Scientist: Which surface of the bacterial small ribosomal subunit protein bS6 does this 70-residue minibinder cover?

The target sequence is: MKTQVYESAVLINAALEDDQIGNLTNRIKETITSYGGEIVEIEDWGRKRLAYVIKKSKIGYYIIFQYNSSPDLLLKLERFFQLDDNVLRYLTIKLSKDALEQMKQNKLQAAALQEEEKRATEPAVEKTKESAEPNEENNSNNSEPENIQ

The starting binder is: GELMTKEEALKALEKMEREFAKAKPKEAKELLKKYAEIFGIPFKIYSYMSDEQYYEVLKALIKILREDLQ

Structure prediction before any mutation:
Amino acid sequence: MKTQVYESAVLINAALEDDQIGNLTNRIKETITSYGGEIVEIEDWGRKRLAYVIKKSKIGYYIIFQYNSSPDLLLKLERFFQLDDNVLRYLTIKLSKDALEQMKQNKLQAAALQEEEKRATEPAVEKTKESAEPNEENNSNNSEPENIQ
Amino acid sequence: GELMTKEEALKALEKMEREFAKAKPKEAKELLKKYAEIFGIPFKIYSYMSDEQYYEVLKALIKILREDLQ
């Protein structure tokens, strides 16, 4: 069976301490890799207030996993989510190869744009214009742009 | 913070289900945005996902919400 890329949004019980959340995150990663999957990206969105109570919790911890896997792995991973009492909710979507290529190009464009902006943005000396005498009417300021970020 | 009571969440889910029953796939992205915000689901919207993919995600979300509120 061919591999595909999935994204799983996982809501974790925020009553867990940070090291417990880290341990659960690592177990999810190990479940993926132990069945032959490959982690593409993990986004830790942290603690968020819920809009309604889920299993007596008003706060959840969101982590988003993007991974390449077979459908067989997906079934086993979702079984892991179902059995773990600290996984409050999960939702998995399949991402197309075209979507992944577009995501890569968008990230490359964004990184290139930010690098270009960094090089174009020099620290600028903040100039307080001195109202000096009229004898400097033809000086172009060597100022310019600016500025520390 | 706007925490819904269970009753408010169930009413919102019933409305979501009625809107989904009438929805065409081309409407699914906007319905998903609306109800993800109402239910506090931080969901990424990918501009390159098809209408049919958004429709299936919306359907899956409804199932999850029904399970949460049972």

Colleague: It covers a stretch of strands bearing the target's Trp45, Arg89, Leu91 and Ile93, a loop around Tyr52, and part of a helix. The binder's third helix lies across the strands and reaches that loop, while binder residues 42 to 49 add packing and polar contacts. Every structure and outcome here is a computed prediction, not a measurement.

Scientist: Taking that binder as the baseline, what does the mutation Met4→Val do?

Colleague: Predicted affinity is lower. Met4, in the binder's opening loop, rests against the target's Ala51, and their backbones share a hydrogen bond. Valine keeps no lasting contact, the binder shifts, and its Leu3 leaves the target's Tyr52 and Lys58. The side chain here may help determine how the loop sits.

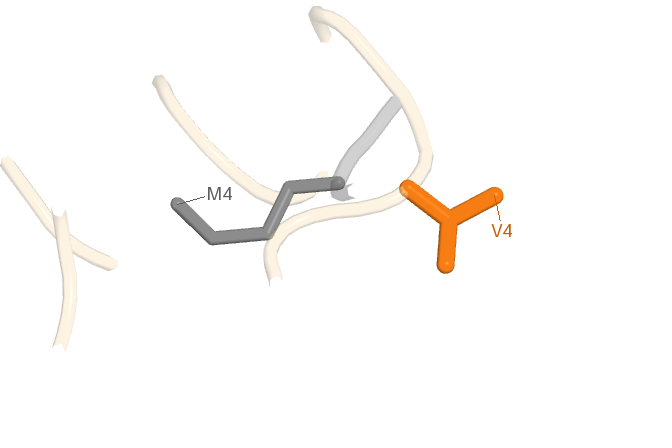
Met4→Val, with the old binder laid onto the new pose, the old side chain gray and the new orange; target residues, otherwise blue, are too distant to be drawn. In every panel, a dashed line is a polar contact in that particular model; the description keeps to bonds found in a majority of the models.

Scientist: What about Met4→Leu/Ile64→Ser/Asp68→Trp?

Colleague: By the model, this mutant is far less likely to bind. In the baseline's third helix, Ile64 lies against the target's Arg89 and Leu91, while Asp68 forms a salt bridge with Arg89 and a hydrogen bond with Tyr52. The mutant cannot be placed reliably. Losing both a hydrophobic side chain and a negative charge could explain that, but no mutation can be blamed individually.

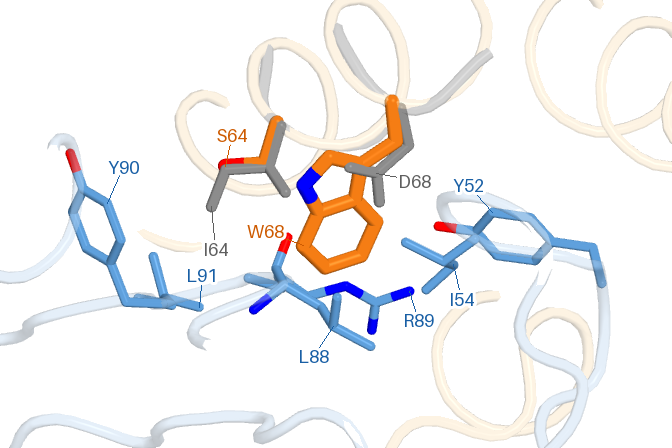
Asp68→Trp and Ile64→Ser, laid onto the earlier pose, near the target's Tyr52, Ile54, Arg89 and Leu91.

Scientist: How does Phe43→Val fare?

Colleague: Predicted affinity is about the same, so the baseline stays. This binder loop residue only grazes the target's Leu91 with either side chain, suggesting that the ring contributes little. The binder's Tyr48 gains a hydrogen bond to the backbone of the target's Ala99, without evident benefit.

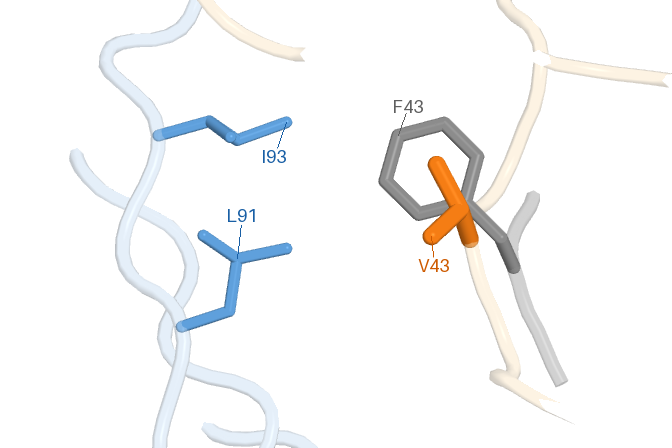
Phe43→Val beside the target's Leu91 and Ile93.

Scientist: And Met4→Tyr?

Colleague: The model makes it less likely to bind. Like methionine, tyrosine touches the target's Ala51 and keeps the backbone hydrogen bond, so the contacts don't explain the decline. The binder shifts, as it does with valine, which hints that methionine suits the seating of this loop better than either.

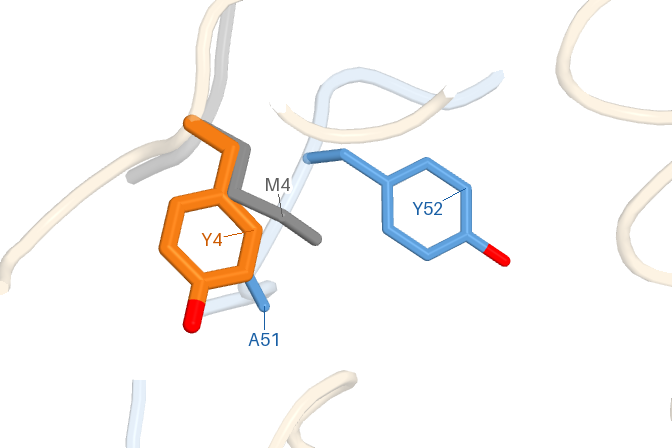
Met4→Tyr with the target's Ala51 and Tyr52.

Scientist: What happens with Pro42→Asn?

Colleague: Predicted affinity drops. Pro42, in the binder's loop after the second helix, nestles against the target's Trp45 and Tyr62, whereas asparagine reaches only Trp45. Proline's nonpolar ring often fits well against aromatic faces, and a small polar amide is probably a poorer match for this patch.

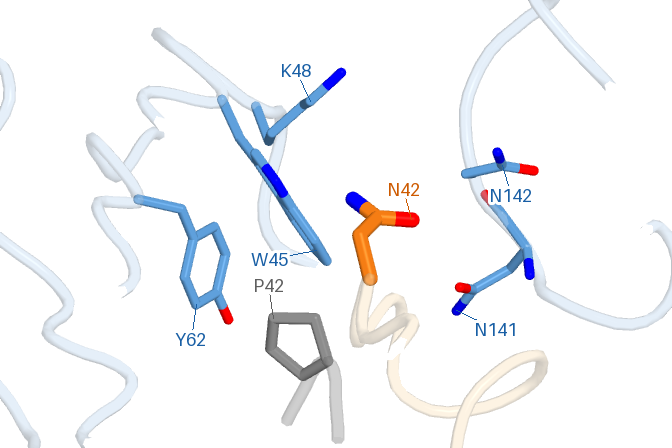
Pro42→Asn with target residues including Trp45, Lys48 and Tyr62.

Scientist: What comes of Phe43→Ile/Val57→Asp/Ile64→His?

Colleague: Predicted affinity is far lower, and no dependable arrangement of the complex emerges. In the baseline, Val57 of the third helix covers the target's Ile93, and Ile64 meets Arg89 and Leu91. Putting a charge and a polar ring against this largely hydrophobic strip is plausibly costly, although the effects of the three mutations cannot be separated.

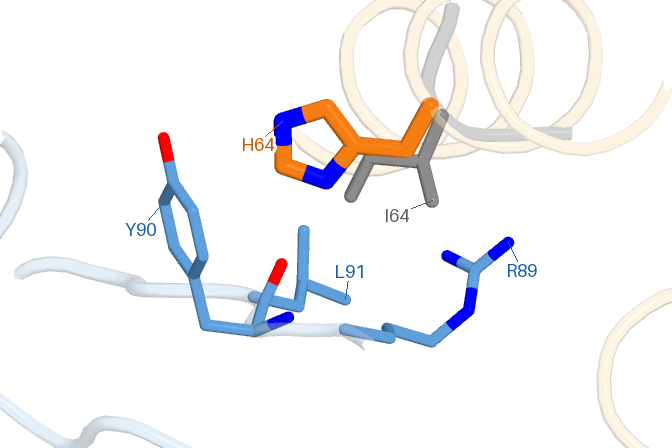
Ile64→His beside the target's Arg89, Tyr90 and Leu91.

Scientist: What does Ala9→Leu do in the first helix?

Colleague: It leaves the binder less likely to bind, by the model. Alanine just brushes the target's Tyr52, and leucine makes fuller contact, but the binder's Met4 stops packing against the target's Ala51. The added bulk may disturb the neighbouring fit, so a new contact need not be a net gain.

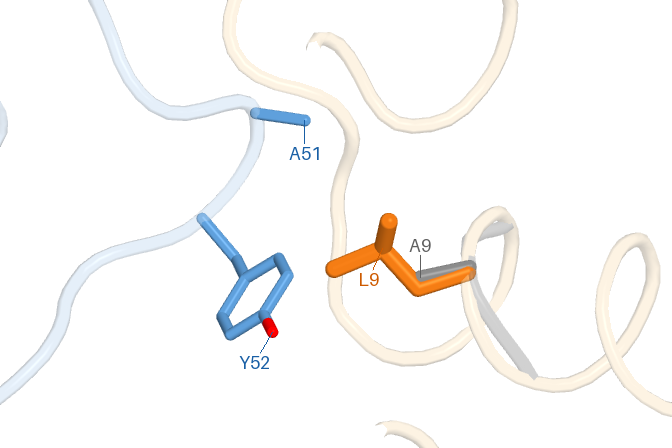
Ala9→Leu, with the old binder laid onto the new pose, near the target's Ala51 and Tyr52.

Scientist: And Leu65→Ile in the third helix?

Colleague: Predicted affinity is higher, and this mutant becomes the baseline. Both side chains lean on the target's Tyr52, so no new partner accounts for the gain. Isoleucine has the same size but branches closer to the backbone, and that shape may fit better beside the ring.

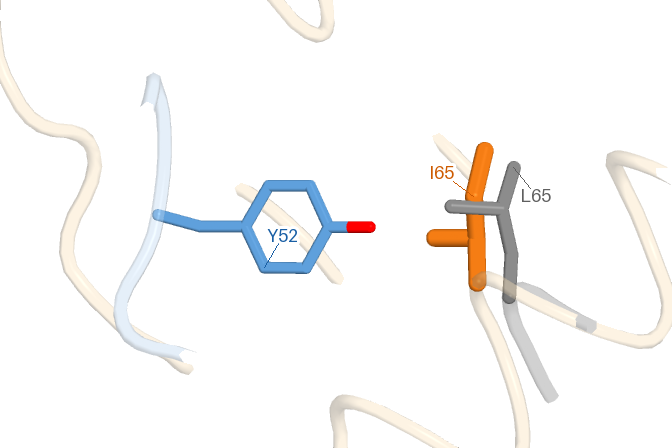
Leu65→Ile next to the target's Tyr52.

Scientist: With Ile65 in place, how does Gly1→Glu/Pro42→Tyr/Tyr48→Leu compare?

Colleague: It is about as likely to bind, by the model, and is not carried forward. Binder position 1 loses a faint touch on the target's Arg49. Tyr42 retains the target's Trp45 and Tyr62 and adds Lys48, while the binder's Leu48 retains Ala99 and Gln102 but loses Met103. As the binder shifts, its Tyr46 gives up a hydrogen bond to the target's Glu7, and its Lys44 backbone makes one instead. Gains and losses may cancel.

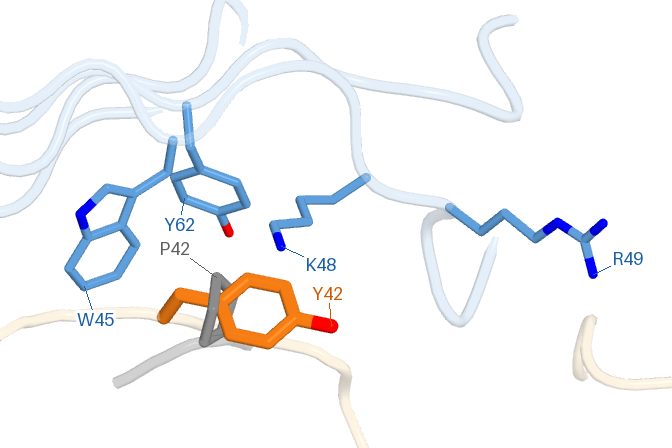
Pro42→Tyr among the target's Trp45, Lys48, Arg49 and Tyr62.

Scientist: What is the result of Ile38→Val?

Colleague: Predicted affinity hardly moves, and the baseline keeps isoleucine. Either side chain on the binder's second helix makes only glancing contact with the target's Ala51, so trimming a carbon probably takes little from the interface.

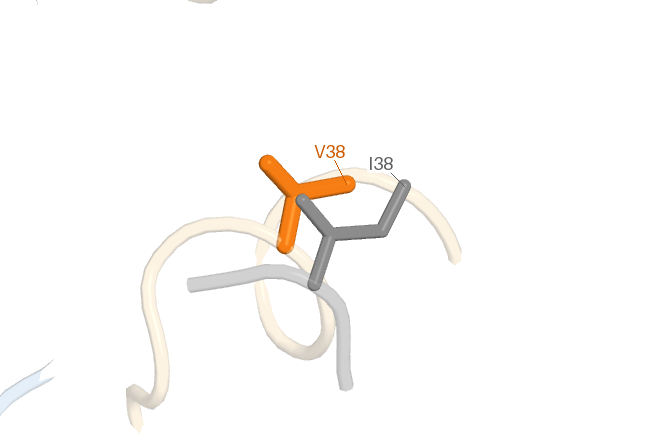
Ile38→Val, with no target residue near enough to be drawn.

Scientist: How about Asp68→Gly?

Colleague: Predicted affinity falls steeply. The binder's Asp68 pairs with the charge of the target's Arg89, hydrogen-bonds to Tyr52 and rests against Ile54. Glycine merely skims the target's loop, the pose changes, and the binder's Leu3 loses the target's Val53. This single mutation suggests that aspartate anchors the binder to both loop and strand, though glycine may also loosen the helix.

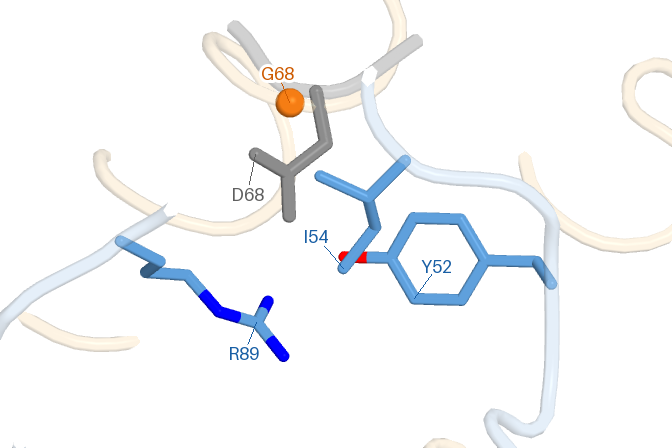
Asp68→Gly with the target's Tyr52, Ile54 and Arg89.

Scientist: How about Ile64→Met?

Colleague: This mutant is more likely to bind, by the model, so Met64 joins Ile65 in the baseline. Methionine meets the same target residues as isoleucine, Arg89 and Leu91, with the binder in a shifted position. Its longer, flexible chain may settle better over the leucine and the nonpolar stem of the arginine, though the contacts alone don't establish that.

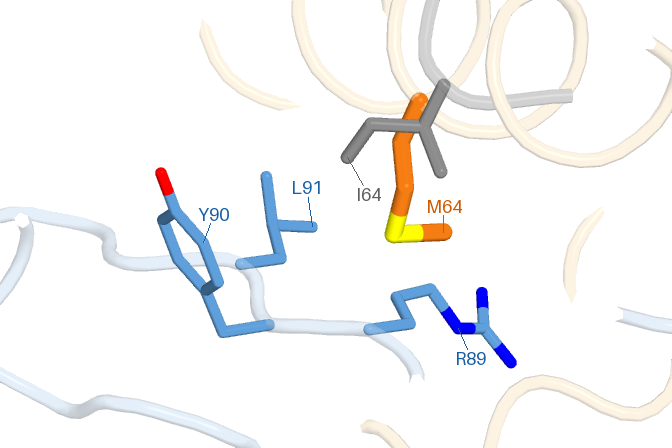
Ile64→Met beside the target's Arg89, Tyr90 and Leu91.

Scientist: From there, what does Lys44→His/Met64→Gln/Asp68→Gln give?

Colleague: A far lower predicted affinity. In the binder's loop, His44 stays against the target's Trp45 but lacks lysine's salt bridge to Glu43. Gln64 touches the target's Arg89 and Tyr90 and leaves Leu91, which the binder's Leu61 now contacts. Gln68 still hydrogen-bonds to the target's Tyr52 and adds a bond to the Leu88 backbone, yet the salt bridge with Arg89 is gone. The new contacts apparently cannot replace the charge pairs and hydrophobic fit, but each mutation's share is unknown.

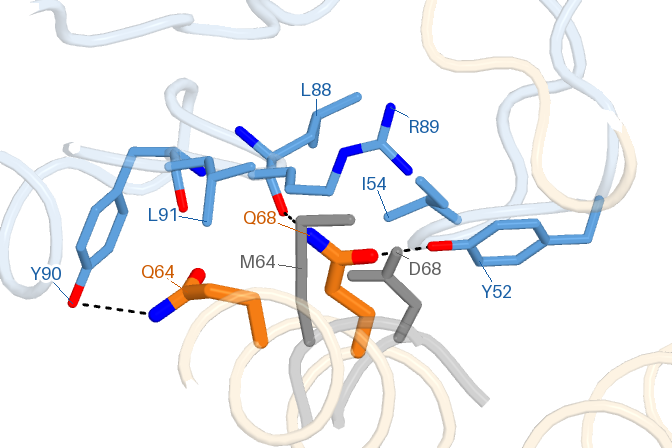
Asp68→Gln and Met64→Gln with the target's Tyr52, Ile54 and Leu88 through Leu91.

Scientist: And Asp68→Arg alone?

Colleague: The model finds it much less likely to bind and gives it no trustworthy placement. Where aspartate offers a negative charge to the target's Arg89, arginine would bring a bulky positive one. Repulsion is a reasonable inference, and every mutant so far that removes this acid fares far worse.

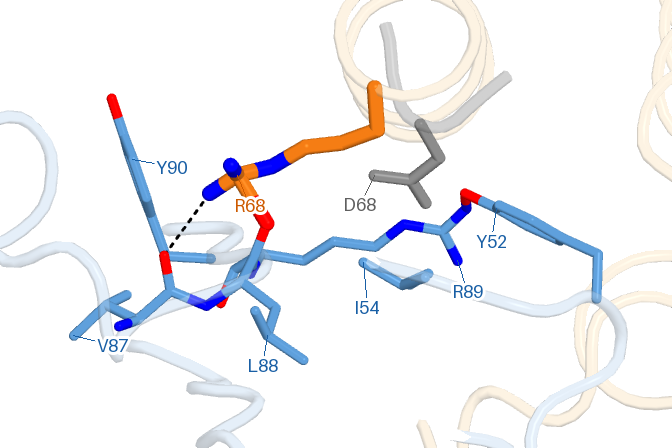
Asp68→Arg with target residues including Tyr52, Ile54 and Arg89.

Scientist: What does Ile45→Tyr do?

Colleague: Predicted affinity is essentially level, so the baseline is unchanged. Although this binder loop position lies between interface residues Lys44 and Tyr46, neither isoleucine nor tyrosine holds a consistent contact with the target, which probably explains the tolerance.

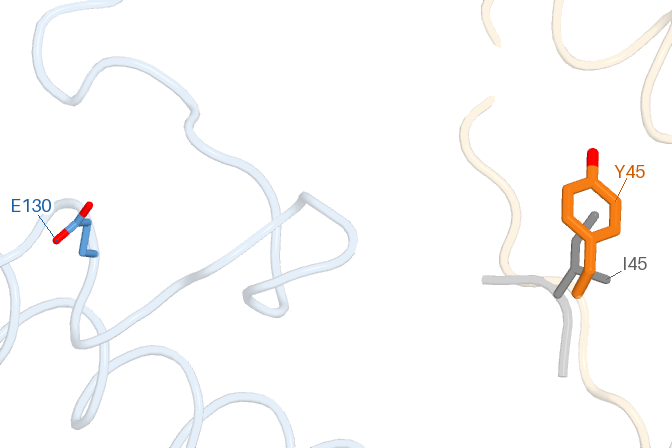
Ile45→Tyr with the target's Glu130.

Scientist: And Leu3→Met/Ile45→Tyr/Leu61→Met?

Colleague: Predicted affinity is higher, and all three mutations enter the baseline. In the binder's opening loop, Met3 keeps the target's Tyr52 and Lys58 but drops Val53, and neighbouring Met4 no longer lies against Ala51. Tyr45 still has no stable partner, and position 61 in the third helix only grazes the target's Leu91, before and after. These contacts don't explain the gain. Since Ile45→Tyr alone changes little, one or both methionines may matter, or the combination itself.

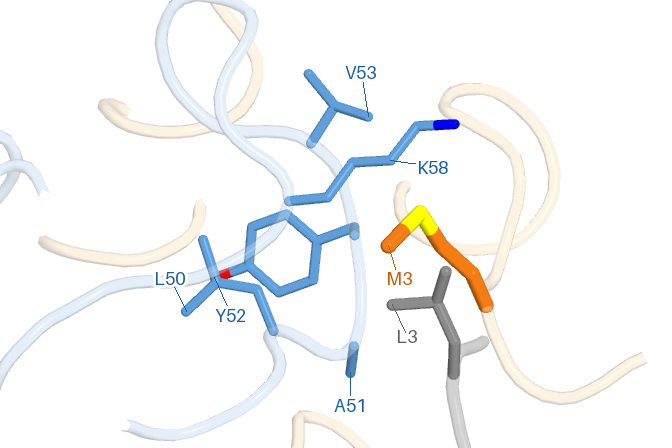
Leu3→Met with the target's Leu50 through Val53 and Lys58.

Scientist: Which design is best overall?

Colleague: The one carrying Leu3→Met/Ile45→Tyr/Leu61→Met/Ile64→Met/Leu65→Ile. Its predicted affinity is far higher than the starting binder's, and its interface is modelled with confidence.

Its sequence is: GEMMTKEEALKALEKMEREFAKAKPKEAKELLKKYAEIFGIPFKYYSYMSDEQYYEVLKAMIKMIREDLQ

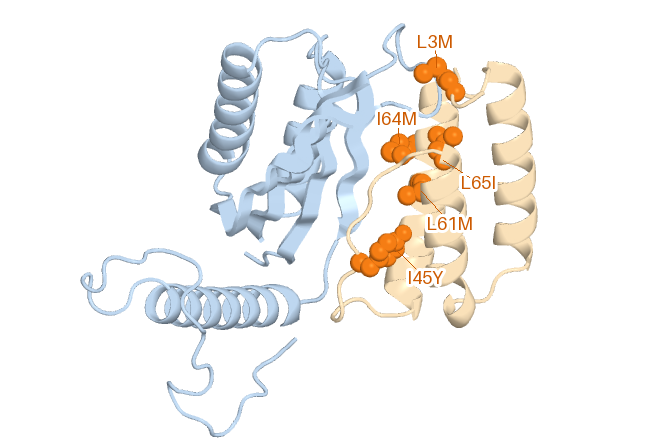
The whole final complex, with the target pale blue, the binder pale orange and the side chains that differ from the start as orange spheres.

Scientist: So what does this target want from a binder?

Colleague: The predictions most clearly favor aspartate at binder position 68, linking the target's Arg89 and Tyr52. Along the same helix they favor hydrophobic side chains, with methionine preferred to isoleucine at 64 and isoleucine to leucine at 65. Val57 covers the target's Ile93, though no mutant tests it alone.

In the binder's loops, they favor keeping Met4 beside the target's Ala51, and proline, or possibly tyrosine, at 42 against Trp45 and Tyr62. The best design also keeps Lys44 paired with the target's Glu43, and Tyr46 hydrogen-bonded to Glu7 and Gln66, although their separate contributions are untested. Binder positions 38, 43 and 45 tolerate the single mutations tried.

The predictions argue against removing or reversing the charge at 68, putting leucine at 9 or asparagine at 42, and, on the evidence of combined mutations only, placing polar side chains at 57 or 64. They favor preserving the charge pairs while refining the shapes of the hydrophobic side chains around them.